Engineer: The surface this nanobody covers is a patch of helices and loops on holo-[acyl-carrier-protein] synthase, from an unclassified Parcubacteria group organism.

The target sequence is: MKSIGIDIVEVKRFRNVPYKKGSVFYSKIFSDAEIKYCLSKDDPYPHFAARFAAKEAVLKCLKSTIYKIKEVEILNDKKGVPFVRLHGRKSLVVSRFLISLSHTKDQAAAIAFLQ

The starting nanobody is: QVQLQESGGGLVQAGGSLRLSCAASERDFRYYVVGWFRQGPGKEREFAAAIDLNSDRTYYADSVKGRFTISRDNDKNTVYLQMNSLKPDDTAVYYCAASVSSGFGFRRSREAIDYWGQGTQVTVSS

Predicted complex (target, then binder):
Amino acid sequence: MKSIGIDIVEVKRFRNVPYKKGSVFYSKIFSDAEIKYCLSKDDPYPHFAARFAAKEAVLKCLKSTIYKIKEVEILNDKKGVPFVRLHGRKSLVVSRFLISLSHTKDQAAAIAFLQ
Amino acid sequence: QVQLQESGGGLVQAGGSLRLSCAASERDFRYYVVGWFRQGPGKEREFAAAIDLNSDRTYYADSVKGRFTISRDNDKNTVYLQMNSLKPDDTAVYYCAASVSSGFGFRRSREAIDYWGQGTQVTVSS
Repeated sequence: MKSIGIDIVEVKRFRNVPYKKGSVFYSKIFSDAEIKYCLSKDDPYPHFAARFAAKEAVLKCLKSTIYKIKEVEILNDKKGVPFVRLHGRKSLVVSRFLISLSHTKDQAAAIAFLQ
Repeated sequence: QVQLQESGGGLVQAGGSLRLSCAASERDFRYYVVGWFRQGPGKEREFAAAIDLNSDRTYYADSVKGRFTISRDNDKNTVYLQMNSLKPDDTAVYYCAASVSSGFGFRRSREAIDYWGQGTQVTVSS
């Protein structure tokens, strides 16, 4: 069963709420691993926005939104290739997603394809 | 933790109006999707209305379109539901709800909701 999802997010959505340790807002959206990855960048906010867009794109593919946005984790392998992990769910769905992310200073976009 | 406090429920005659309020404790509230679900007698909790505080986009269930209006007061960190032309079928407990996800998830699943209020009773008599 094939499905496709796309999402676009304004970077200012995250830049206007600067990350602080212990942020409830960020901890509801992003895992610790995702936060660490984004904070490793010179400007983390386009990366936060791109991950948010990717999570939303994945949720659109699933048609059923039984997952909270934090439970859709966007990670990178050793080669820097992004992949999806669904927490507390069957790992089968994780292996069937293809994703791509992109951003400018002002906008971020992501596409997800469920094969 | 976001805490949501509803108010404004009560008894009203059919054709009347009520305004519900939902006040939030979190300063970053303006970056949430906030709205209302309702649960009538013997029914499941269902979506009624929502506003995406990032974009000001509003969403309504078909059953309330044209009669209910959702709005916000940024200074008071509060979302309002103006309910006009009330019908007996609108009798329900109305729950404020908030989510960090998009309006897409908010409308489709109660499981996507991050925070719930305690509910306020609205009773519409004929």

How do they meet?

Analyst: Numbering each chain sequentially, with no antibody scheme, the binder's CDR1 lies against target Asn16, Val17 and Phe25, and CDR2 touches Arg13. CDR3 spans target Phe25, Lys28, Ile29, Glu56, Lys60, Thr65 and Lys68. All structures and binding effects here are computed, and none has been tested experimentally.

Engineer: Is the nanobody a worse binder after S102G+D114G?

Analyst: Yes, it is predicted to bind far worse. In the starting CDR3, Ser102 hydrogen-bonds to target Glu56 through both backbone and side chain, and Asp114 rests against target Lys28. The variant has no reliable modeled placement. Two glycines remove side chains and may loosen the loop, but neither can be blamed alone.

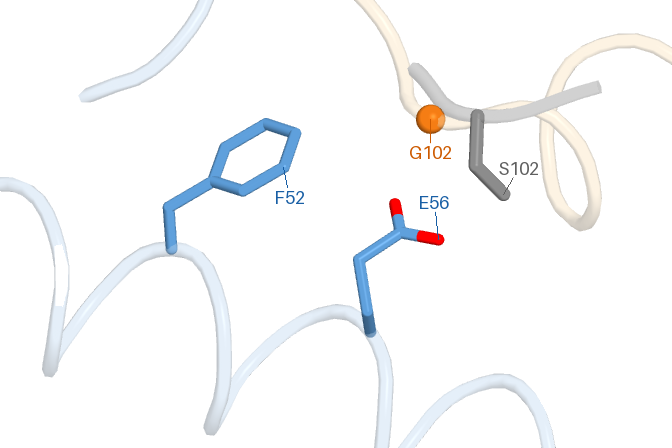
S102G is shown near target Phe52 and Glu56, with the old side chain gray, the new residue orange and target residues blue. Here and below, any dashes link polar atoms that lie close in one sampled model; the text follows the consensus of the predictions, so the two can differ.

Engineer: Does G105E+D114S improve on the starting design?

Analyst: No, predicted binding is neither better nor worse, so the start stays. In CDR3, Ser114 keeps the contact with target Lys28. Gly105 has no steady partner, whereas Glu105 touches target Leu59 but sits near the like-charged Glu56. Binder Tyr31 gains a hydrogen bond to the target backbone at Asn16, and binder Arg108 gains them at Leu59 and Leu62. Repulsion may offset those gains.

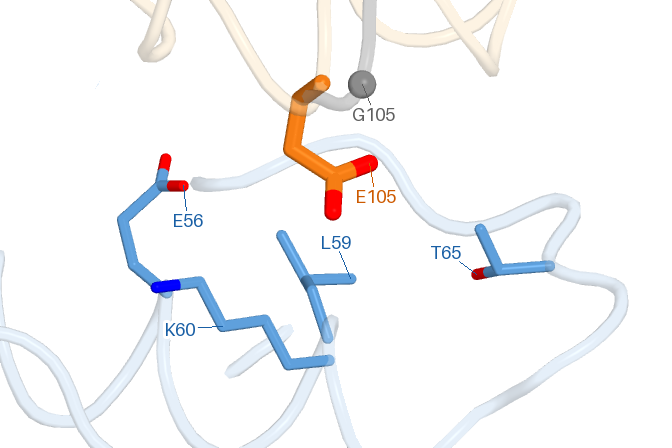
G105E is shown with target Glu56, Leu59, Lys60 and Thr65.

Engineer: Does Y31F+R108M make the association less stable?

Analyst: No, modeled stability is about the same, and the pair is not kept. In CDR1, Phe31 still meets target Val17 and Phe25, trading Asn16 for Arg13. In CDR3, Arg108 only grazes target Lys63 and Thr65, and Met108 grazes Thr65, to which binder Ser109 gains a hydrogen bond. Neither the lost hydroxyl nor the lost charge seems essential in this design.

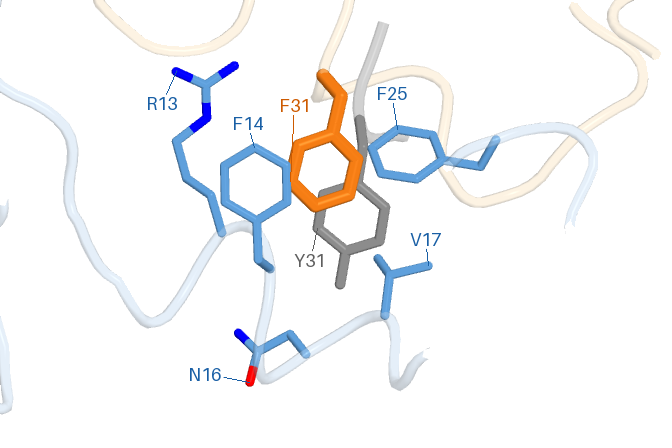
Y31F is shown with target Arg13, Asn16, Val17 and Phe25.

Engineer: Does the nanobody bind better with D28Q+S101K+S109G?

Analyst: No, the prediction is far worse. Beforehand, CDR1 Asp28 brushes target Val17 and Phe25, CDR3 Ser101 brushes target Arg13, Glu56 and Ile69, and CDR3 Ser109 hydrogen-bonds to the backbone of target Thr65. Afterward, the binding arrangement is too uncertain to read. Lysine may be too long for its space, and glycine loses a bonding hydroxyl, but the effects cannot be separated.

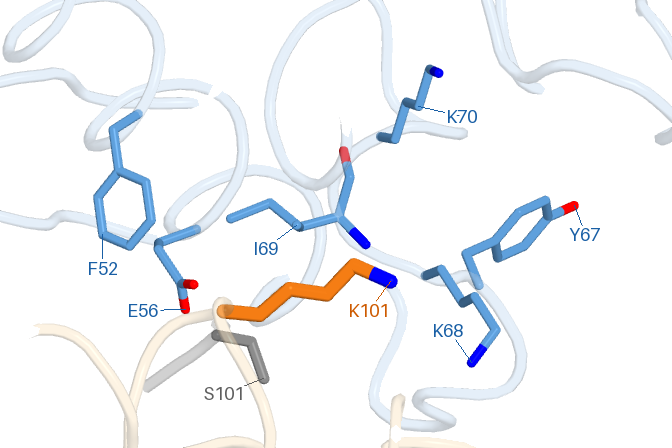
S101K, laid onto the earlier design's pose, is shown near target Phe52, Glu56 and Ile69.

Engineer: Explain briefly how G105T changes binding.

Analyst: It boosts predicted binding, giving the best design so far. Where glycine makes no lasting contact, CDR3 Thr105 hydrogen-bonds to target Glu56. An uncharged, branched side chain may help by filling space beside that acid or by steadying the loop.

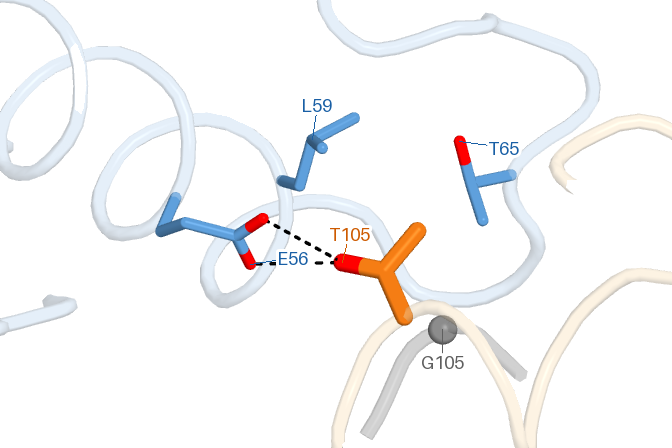
G105T is shown with target Glu56, Leu59 and Thr65.

Engineer: True or false: adding N54L+V100L would boost affinity.

Analyst: False, predicted affinity drops sharply, and the pair is discarded. CDR2 Asn54 lies against target Arg13. CDR3 Val100 bonds to that arginine through its backbone and nestles among target Phe25, Lys28 and Ile29. With both leucines, no dependable complex emerges. Leu100 may overfill a snug site, or Leu54 may suit its charged neighbor poorly.

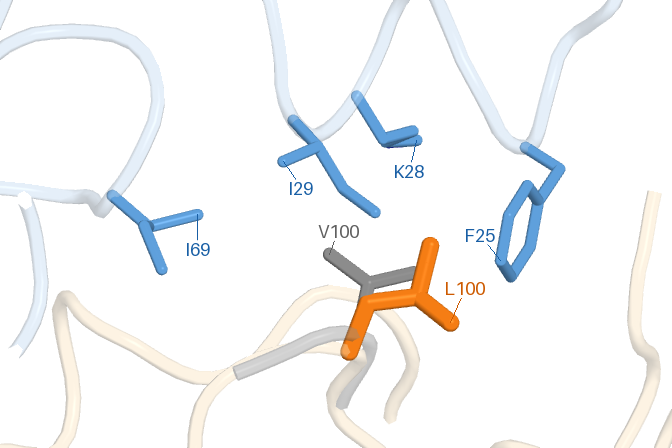
V100L is shown with target Phe25, Lys28, Ile29 and Ile69.

Engineer: Is the nanobody worse after Y31E than the best design so far?

Analyst: No, it is expected to bind about the same, and Tyr31 stays. Binder Glu31 gives up the tyrosine's packing and hydrogen bond with target Asn16 but still touches Val17 and Phe25. This CDR1 position apparently does not require a ring.

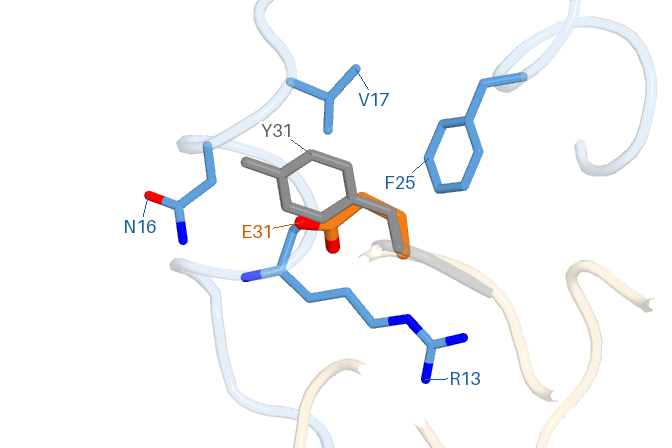
Y31E is shown with target Arg13, Asn16, Val17 and Phe25.

Engineer: Does S102Y+Y115E represent an improvement?

Analyst: No, it is a large predicted regression. In CDR3, Tyr102 keeps the backbone bond to target Glu56 and adds contacts with Asp7, Val9, Arg13 and Phe52, but loses serine's side-chain bond. Binder Glu115 replaces packing against target Lys28 with a salt bridge. Meanwhile, binder Tyr31 and Tyr32 lose their packing against target Asn16 and Phe25, respectively. The bulky ring may shift the nanobody, though either substitution could be responsible.

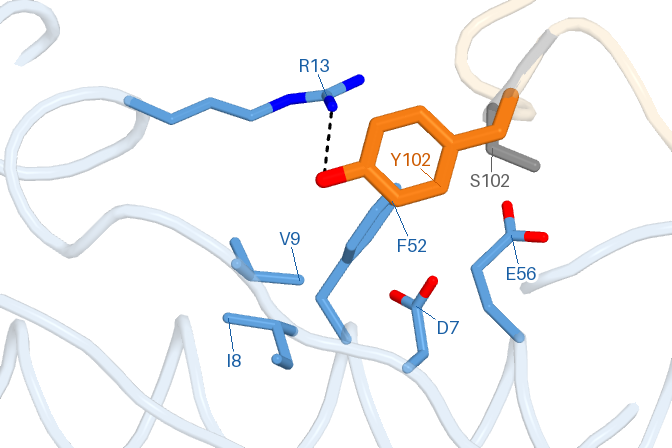
S102Y is shown with target Asp7, Val9, Arg13, Phe52 and Glu56.

Engineer: Does D28T+D56G+E111N destabilize the association?

Analyst: No, the modeled association becomes more stable, and all three join G105T. CDR1 Thr28 reaches target Phe25, where aspartate has no steady contact. CDR2 position 56 has no regular partner either way, and binder Asn54 eases off target Arg13. CDR3 Asn111 preserves glutamate's contact with target Ile66 and its backbone bond to Lys68. The new packing or the removal of three negative charges may help, but no single substitution earns the credit.

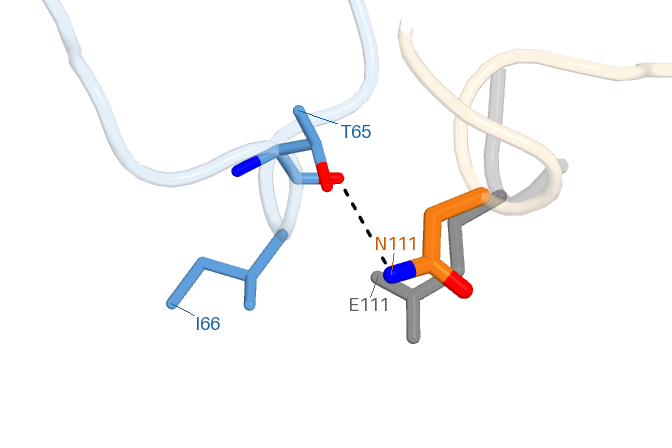
E111N is shown with target Thr65 and Ile66.

Engineer: Does that design bind better with R110P?

Analyst: No, computed binding is about the same, so Arg110 remains. Neither residue at this CDR3 position engages the target consistently, and the loop seems to tolerate proline's constraint here.

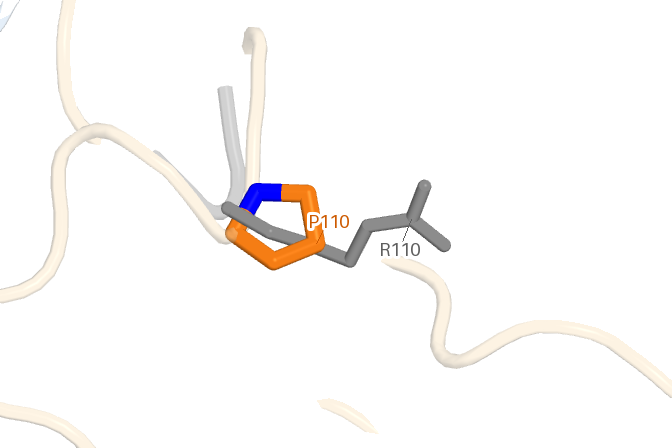
R110P is shown with no target residue close enough to draw.

Engineer: What does T105I do to binding?

Analyst: It leaves predicted binding as is, and Thr105 is retained. Binder Ile105 exchanges the hydrogen bond to target Glu56 for nonpolar contact with Leu59, while binder Ser102 loses its packing against Glu56. Threonine's bond therefore looks replaceable. Both side chains branch next to the backbone, and that shared shape may be what matters.

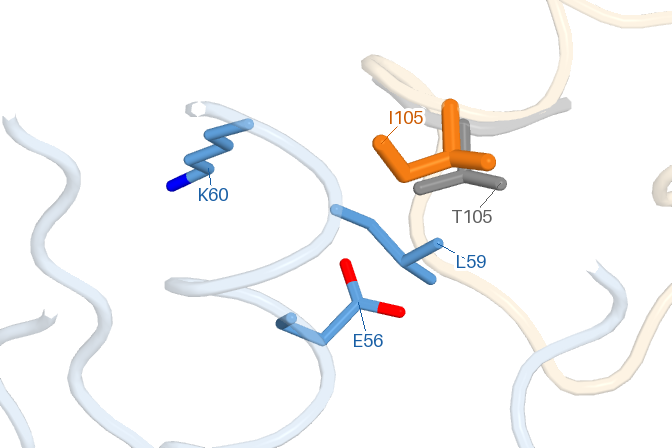
T105I is shown with target Glu56, Leu59 and Lys60.

Engineer: True or false: I113G would raise affinity.

Analyst: False, expected affinity goes down. CDR3 position 113 keeps its backbone hydrogen bond to target Lys68, but binder Thr28 loses contact with target Phe25, and binder Asn111 with target Ile66. The isoleucine side chain may support the loop's shape, which would explain losses at a distance.

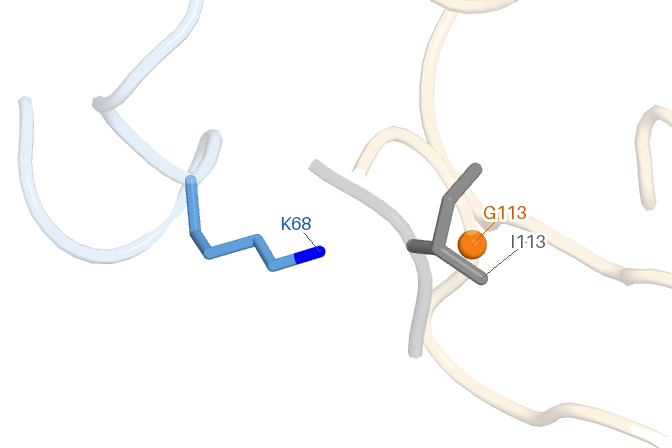
I113G is shown with target Lys68.

Engineer: Does N54D+S101A give a worse binder than the best design so far?

Analyst: No, it is predicted to bind better, and both substitutions carry forward. CDR2 position 54 only skims target Arg13, before and after. CDR3 Ala101 lightly touches target Phe52, Glu56 and Ile69, as serine does, but no longer Arg13. These contacts do not explain the gain. Aspartate may complement the arginine's charge, or alanine may suit the partly nonpolar surroundings.

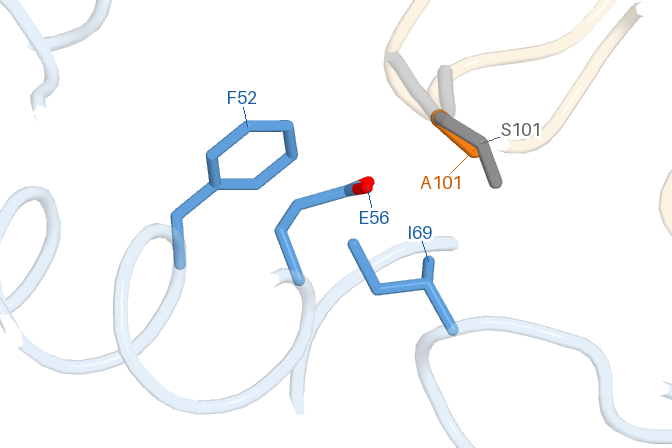
S101A is shown with target Phe52, Glu56 and Ile69.

Engineer: Is the G103I variant an improvement?

Analyst: No, modeled binding is neither better nor worse, so Gly103 stays. Neither residue at this CDR3 position holds a contact with the target, so the extra bulk probably has nothing to grip.

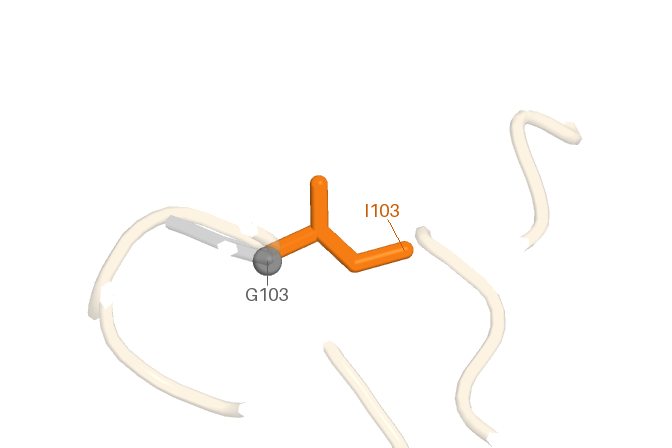
G103I is shown with no target residue near enough to draw.

Engineer: Does T105A+R108P+Y115V make the association less stable?

Analyst: Yes, it is predicted to be much less stable. All three CDR3 positions disengage. Thr105's bond to target Glu56 goes, as do Tyr115's contact with target Lys28 and the bonds Arg108 now makes to the target backbone at Leu59, Leu62 and Lys63. Binder Tyr31, Val100 and Ser102 also lose some packing. New contacts from binder Tyr31 to target Arg13 and binder Arg107 to target Lys63 apparently cannot compensate. Proline may distort the loop, but each substitution's share is unknown.

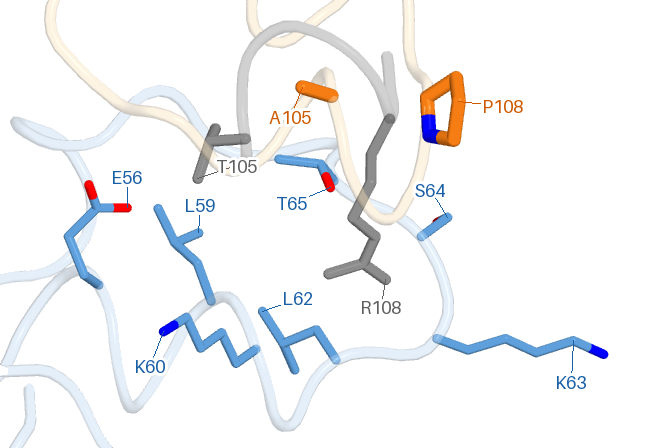
R108P and T105A are shown with target Glu56, Leu59, Leu62 and Lys63.

Engineer: Which design comes out best overall?

Analyst: The one carrying D28T+N54D+D56G+S101A+G105T+E111N. It is predicted to bind far better than the start, with moderate confidence in its modeled interface.

Its sequence is: QVQLQESGGGLVQAGGSLRLSCAASERTFRYYVVGWFRQGPGKEREFAAAIDLDSGRTYYADSVKGRFTISRDNDKNTVYLQMNSLKPDDTAVYYCAASVASGFTFRRSRNAIDYWGQGTQVTVSS

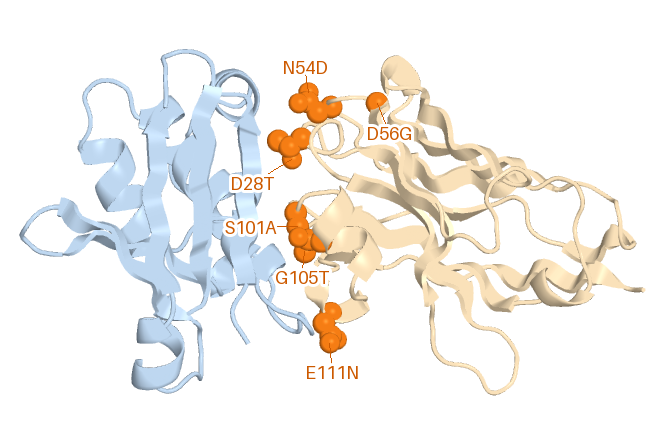
The whole final complex is shown with the target pale blue, the binder pale orange and side chains that differ from the start as orange spheres.

Engineer: What does this target want from a binder?

Analyst: The predictions favor an interface carried mainly by CDR3, with CDR1 helping to cover target Phe25. Binder Thr28, Tyr31, Tyr32 and Val100 gather around that ring, although position 31 also accepts phenylalanine or glutamate. Near target Glu56, they favor a small binder residue at 101, a hydrogen-bonding serine at 102, and threonine or isoleucine at 105.

Further along, binder Arg108 and Ser109 offer hydrogen bonds to the target backbone, and binder Asn111 and Ile113 use their own backbones to hold target Lys68. Binder Phe104 and Tyr115 lay aromatic side chains against target Lys60 and Lys28, respectively.

The predictions disfavor glycine at binder position 113. Less certainly, because these substitutions come in combinations, they disfavor extra bulk at 100 to 102, glycine at 102, 109 or 114, and stripping the contacts at 105, 108 and 115 together.